The starting design is a 90-residue minibinder that rests its first and third helices against a GAF domain-containing protein from Bacillaceae. Every structure and binding outcome here comes from computation, not experiment.

Target: MARSIQRMIENIKEKYALDFVAVTNVYMQPYETNLRWEYAVGNIGERFKRIVLKSGKGIAGIVYKTGKPMHVENTEEAFTDDMLFNYPIIVSEKIKSMCAIPLYEQNRVKGVVLLGFREKDKMTIELYDKILGNIEADFQYIYHKEMVTK

Starting design: SGLTPEEEAKARRYLKGFREALKSENYDVSDEEVEKILDKLRELGDFSMKALIDVLMDFLVSVVLGDKDYTFDQFLDQFPYQYEKAIAEQ

The two are predicted to dock like this:
Amino acid sequence: MARSIQRMIENIKEKYALDFVAVTNVYMQPYETNLRWEYAVGNIGERFKRIVLKSGKGIAGIVYKTGKPMHVENTEEAFTDDMLFNYPIIVSEKIKSMCAIPLYEQNRVKGVVLLGFREKDKMTIELYDKILGNIEADFQYIYHKEMVTK
Amino acid sequence: SGLTPEEEAKARRYLKGFREALKSENYDVSDEEVEKILDKLRELGDFSMKALIDVLMDFLVSVVLGDKDYTFDQFLDQFPYQYEKAIAEQ
């Protein structure tokens, strides 16, 4: 049975006792480079989903461009006062610790997942390593092109 | 006045970041307009960095989303109301 991305992130939020999970669009056409947060669970609002994030812009744009995951135990220390306006999802959703991980199909980044807490220091290095080790299994439908709908 | 030197310095750092983010969206905010925001903060007398960030972010997002009917002057007129609302929501 195919699983929707929305159901996957609901399960992941429960599995790791997270406060927030978001995933970008993952079914972009080959020439399309615009990212947006399309799926979320535990969110306070919806406006962050409407922001188009180009390559290199925001959390999603940076992770998508670099292919490197991001791990932040305290967003108030990692993002200085003048940097916060580059990261509306962090501000609007009140994220205090988090990681963001590229989601691959073959050797191409297809999307980005953000996993977060509303308390600092909860995304520990140990939890982050555990999440990284399980990311392919947790998102198997993206990694294996088993999604049949839009 | 309504802001301590430390609060003024913090507000100016956030306003610098706000201005730079808007500039990347081809929206220029002048030095005079920055001072108008600071004047509103000084008048309010209850400084909250979180409320300032929330109100500034809301305007930034409106510019990013292309809400052409919401001008800087309207933002400035609404600023005291939106700021007090943000404090109440903390």

Binder residues Y14, F18, L56, M57 and L60 gather around the target's F85. Along helix 3, I53 and M57 meet target V91, while V61, V64 and L65 cover target I51. Salt bridges join binder R13 to target D81 and binder D58 to target R47. Binder E20 and K50 lie near like charges, the target's D82 and K96 respectively.

## Design 1: V64Q

Binder V64, on helix 3, rests against target I51. Bottom line on V64Q: poorer predicted binding than the starting design, which remains the running best. The variant has no reliable pose to inspect, but a polar amide is plausibly a poor partner for isoleucine.

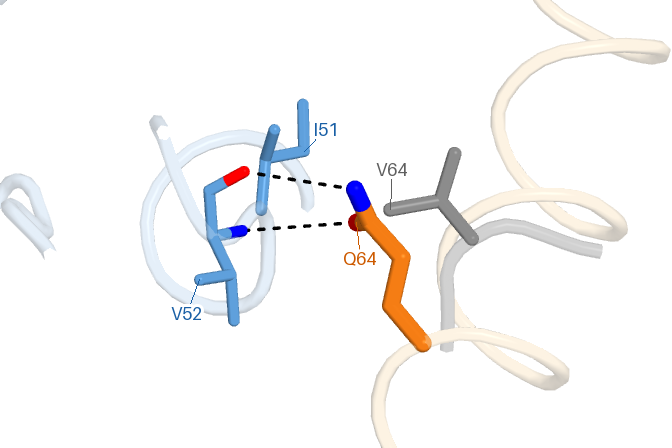
V64Q beside target I51 and V52, with the old side chain gray, the new one orange and target residues blue. The close-ups each come from a single predicted structure, whose polar contacts are dashed; the text counts only contacts that most of the models share.

## Design 2: Y14E and F18Y

On binder helix 1, Y14 hydrogen-bonds to target D81, and both Y14 and F18 touch target F85. It would seem that the pair leaves predicted affinity lower. The binder's placement is uncertain. Glutamate may repel D81, and either substitution could make the surroundings of F85 too polar.

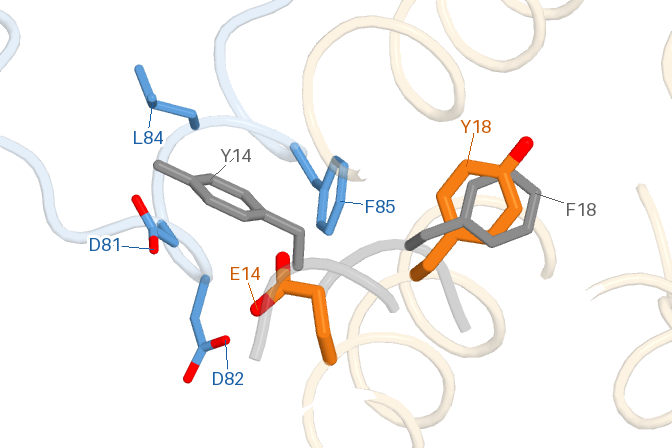
Y14E and F18Y with target D81, D82, L84 and F85.

## Design 3: D58L

Binder D58, on helix 3, holds target R47 through a salt bridge and a backbone hydrogen bond. In the D58L variant, modelled binding is weaker than in the running best. No dependable pose emerges, but leucine cannot pair with arginine's charge, which is the likely cost.

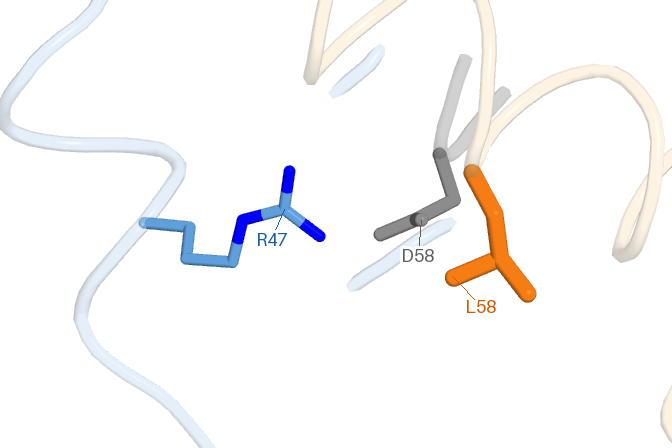
D58L next to target R47.

## Design 4: D54E and V61A

On binder helix 3, D54 only grazes target V91 and K94, while V61 sits against target R47 and I51. Bottom line on this pair: poorer computed binding. The new contacts are unresolved. Alanine may leave a gap beside I51, though the longer acid at 54 could also contribute.

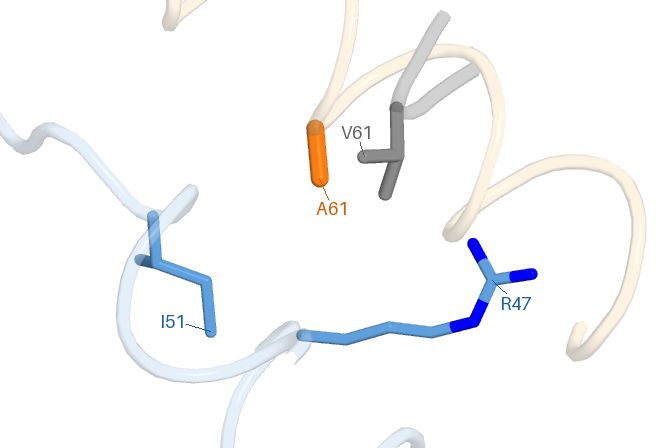
V61A with target R47 and I51.

## Design 5: R13D and M57L

Binder R13, on helix 1, pairs with target D81, and M57, on helix 3, spans target F85, P88 and V91. These substitutions seem to leave expected affinity lower. Without a trustworthy pose, two explanations remain open: aspartate may repel D81, or branched leucine may fit less well than flexible methionine.

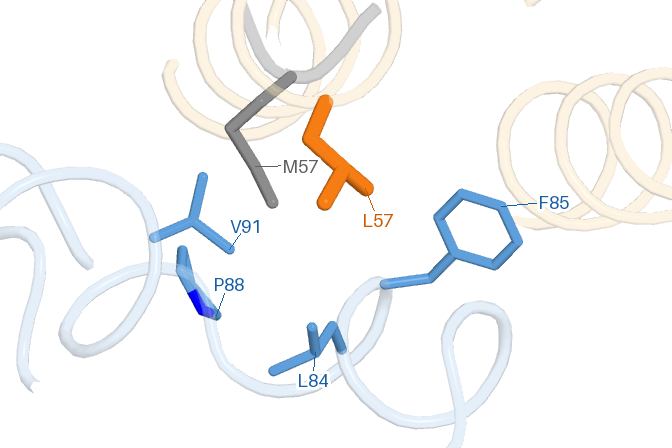
M57L among target L84, F85, P88 and V91.

## Design 6: S24D and I53Y

Binder S24, on helix 1, lies just within reach of target K57, and I53, on helix 3, touches target V91. In this variant, predicted binding is about as strong as in the running best, and neither substitution is kept.

D24 forms a salt bridge with K57. Y53 lies against target L84, F85 and V91 and hydrogen-bonds to the L84 backbone. Binder Y14 also reaches L84, and binder K16 pairs with target D82. Losses may offset these gains: binder Y14 gives up its hydrogen bond to target D81, M57 leaves target V91, and V61 leaves target R47.

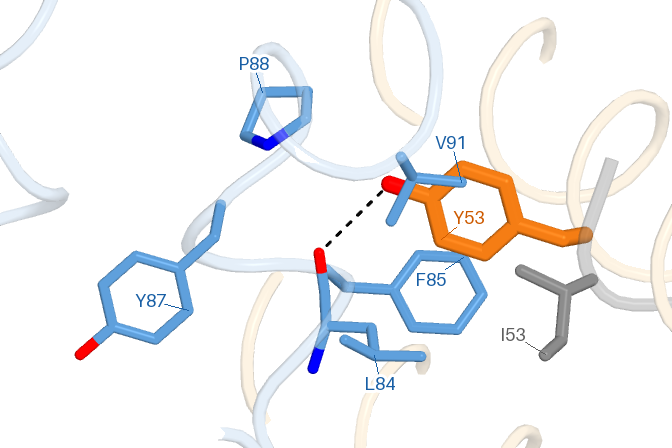
I53Y with target L84, F85, Y87, P88 and V91.

## Design 7: Y14R and V61E

Binder Y14 lies over target D81 and F85, and binder V61 over target R47 and I51. Bottom line on Y14R with V61E: poorer modelled binding. The complex has no well-defined arrangement. Although each new charge has an opposite charge nearby, both replace side chains that cover nonpolar surface, which may matter more.

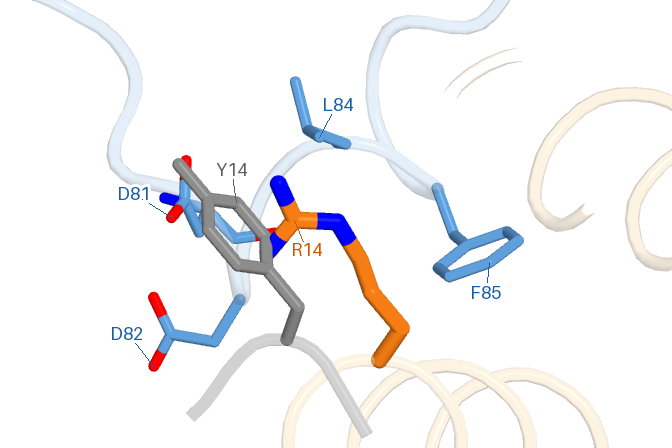
Y14R near target D81, D82, L84 and F85.

## Design 8: V61W

Binder V61 places a compact side chain against target R47 and I51. It would seem that V61W leaves computed affinity lower. The binder cannot be placed with confidence, and tryptophan may simply be too large for the space that valine fills.

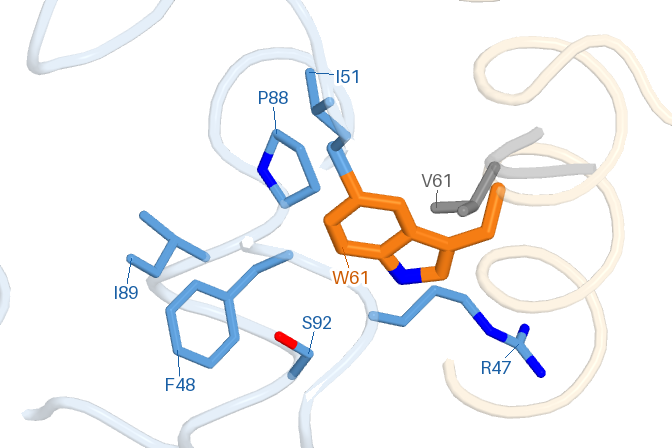
V61W with target R47, F48, I51, P88, I89 and S92.

## Design 9: S24Y and D58Y

Binder S24 brushes target K57, while binder D58 pairs with target R47. In the double tyrosine variant, the predicted bond with the target is weaker than in the running best. No reliable contacts can be read. Losing the acid at 58 is a reasonable suspect, given D58L, but S24Y may share the cost.

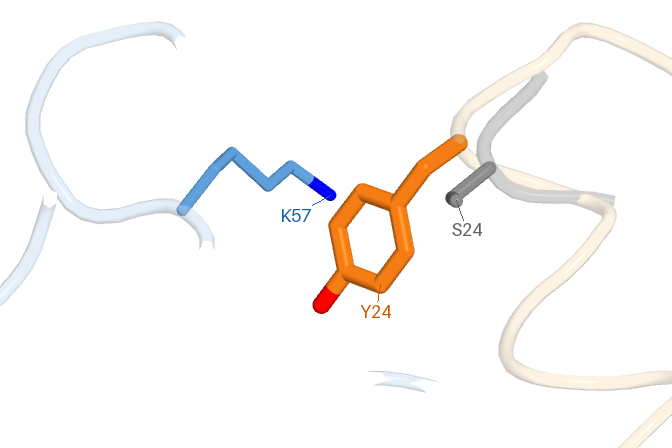
S24Y beside target K57, with the variant laid onto the earlier design's pose.

## Design 10: V64M and D67E

Binder V64 touches target I51, and D67, in the loop after helix 3, has no lasting contact with the target. Bottom line on this pair: greatly improved predicted binding. It becomes the running best.

M64 keeps I51 and extends to target P88, while E67 forms salt bridges with target R47 and R50. Binder E20 also no longer sits close to target D82. Extra reach probably helps at both positions, although their contributions cannot be separated.

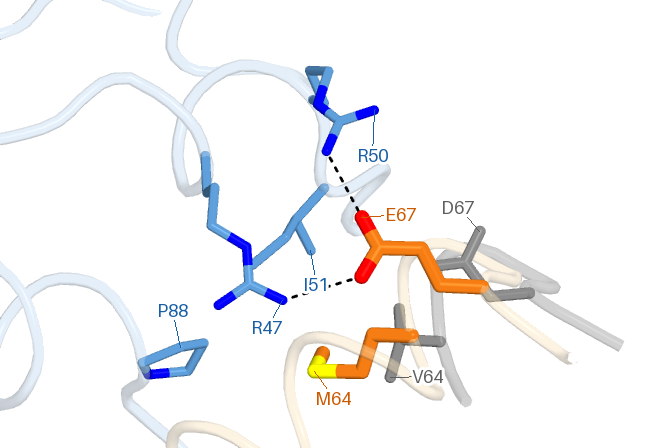
V64M and D67E with target R47, R50, I51 and P88.

## Design 11: L65A

Binder L65, late in helix 3, leans on target R50 and I51. It would seem that L65A leaves modelled affinity much higher, and it joins M64 and E67 in the running best.

A65 touches only R50. Binder D54 gains a salt bridge and a backbone hydrogen bond with target R47, which E67 releases, and binder Y14 reaches target L84. The smaller side chain may let the helix settle more favorably, so the benefit could arise well away from the substitution.

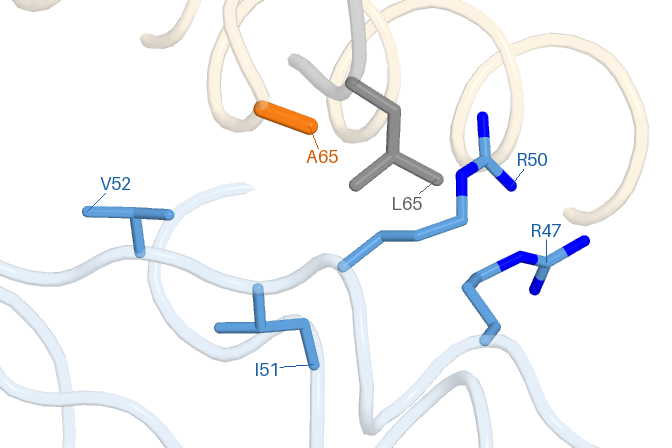
L65A with target R47, R50, I51 and V52.

## Design 12: G17I and M57F

Binder G17, on helix 1, scarcely meets target D82 and F85, while binder M57 now contacts target R47, F85, P88 and V91. In this variant, computed binding is far weaker than in the running best.

I17 presses against D82 and F85, and F57 trades R47 for target L84. Elsewhere, binder R13 loses its salt bridge with target D81, Y14 leaves L84, and M64 slips from target I51 to V52. The added bulk around F85 may displace the binder, with either substitution or both responsible.

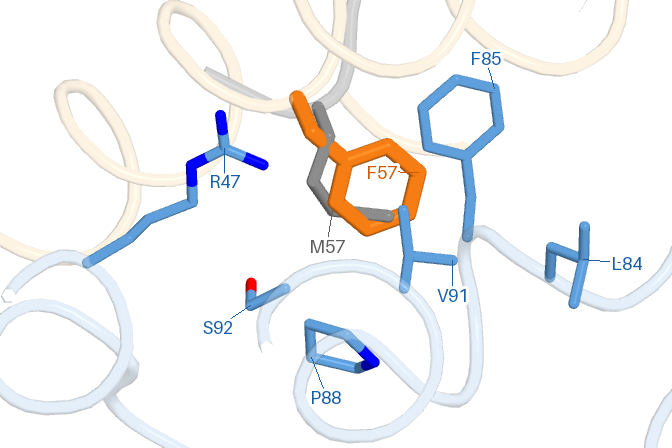
M57F among target R47, L84, F85, P88, V91 and S92.

## Design 13: K16R

Binder K16, on helix 1, makes only glancing contact with target D82. Bottom line on K16R: predicted binding is essentially unaffected, so lysine stays. R16 does form a salt bridge with D82, but a charge pair at the edge of an interface may gain little over contact with water.

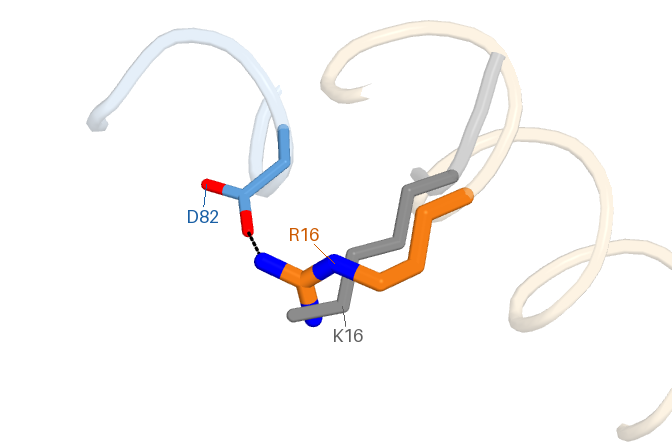
K16R beside target D82.

## Design 14: D54S

Binder D54 engages target R47 through a salt bridge and a backbone hydrogen bond. It would seem that D54S leaves expected affinity about where it was, and aspartate is retained. S54 preserves the backbone bond and replaces the salt bridge with another hydrogen bond to R47, suggesting that a neutral polar partner suffices here.

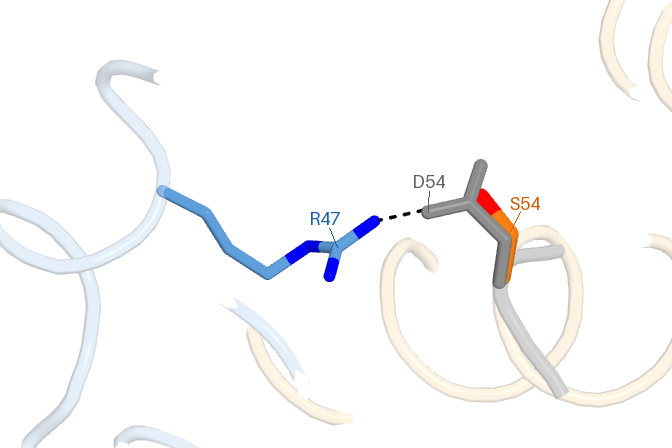
D54S beside target R47.

## Design 15: Y14L and S24D

Binder Y14 hydrogen-bonds to target D81 and lies against D81, L84 and F85, while binder S24 skims target K57. In this variant, modelled binding is stronger than in the running best, and both substitutions are carried forward.

L14 still touches D81 and F85, and D24 forms a salt bridge with K57. Binder M49 and I53 now contact D81, while binder R13 loses its bridge to it. The new charge pair and the repacking around D81 may both help. S24D brings no net gain alongside I53Y in design 6, and neither substitution is tested alone, so the credit stays unassigned.

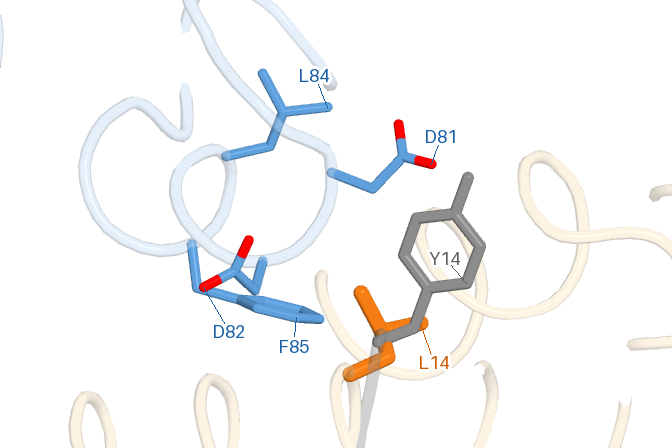
Y14L with target D81, D82, L84 and F85.

## Design 16: M49Y

Binder M49, on helix 3, rests on target D81. Bottom line on M49Y: computed binding is about unchanged, and the running best stands. Y49 keeps that contact and adds a hydrogen bond to D81. Binder R13 regains its bridge to D81 as I53 loses touch with it. These contacts do not explain why no gain follows.

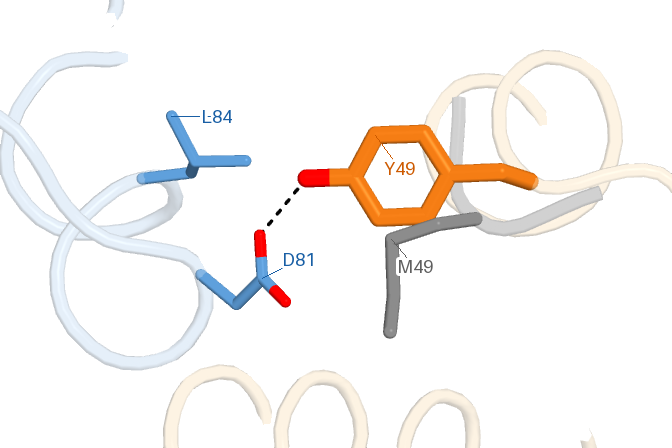
M49Y with target D81 and L84.

## The overall best and what the target favors

Design 15 is the overall best, carrying Y14L, S24D, V64M, L65A and D67E. It has a confidently modelled interface and is predicted to bind far better than the starting design.

Final design: SGLTPEEEAKARRLLKGFREALKDENYDVSDEEVEKILDKLRELGDFSMKALIDVLMDFLVSVMAGEKDYTFDQFLDQFPYQYEKAIAEQ

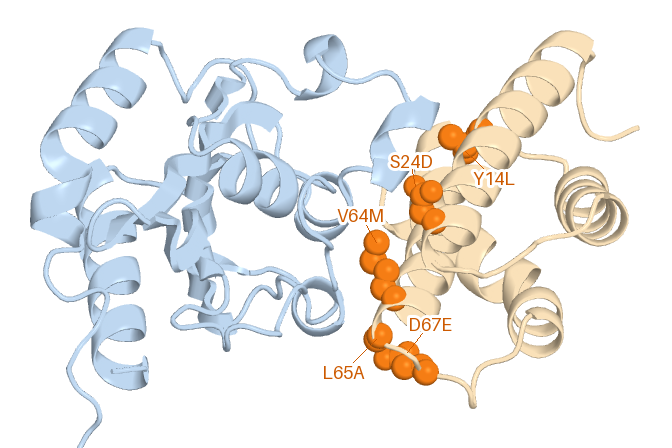
The whole final complex, with the target pale blue, the binder pale orange and side chains that differ from the start as orange spheres.

The predictions favor a nonpolar core, with binder L14, F18, L56, M57 and L60 around target F85, and I53 and M57 against target V91. Near target I51 and R50, size appears to matter: valine is preferred at binder 61, methionine at 64 (tested together with E67), and small alanine at 65.

Around that core, they favor binder acids facing the target's basic residues: D58 with R47 and R50, E67 with R50, and D24 with K57. Binder 54 can meet R47 with either aspartate or serine, and binder K50 pairs with target E76.

They disfavor removing the acid at binder 58, or placing glutamine at 64 or tryptophan at 61. Paired substitutions also caution, less firmly, against charges at 14 or 61 and added bulk at 17 and 57. Extra polar contacts to target D81 and D82 bring little predicted benefit.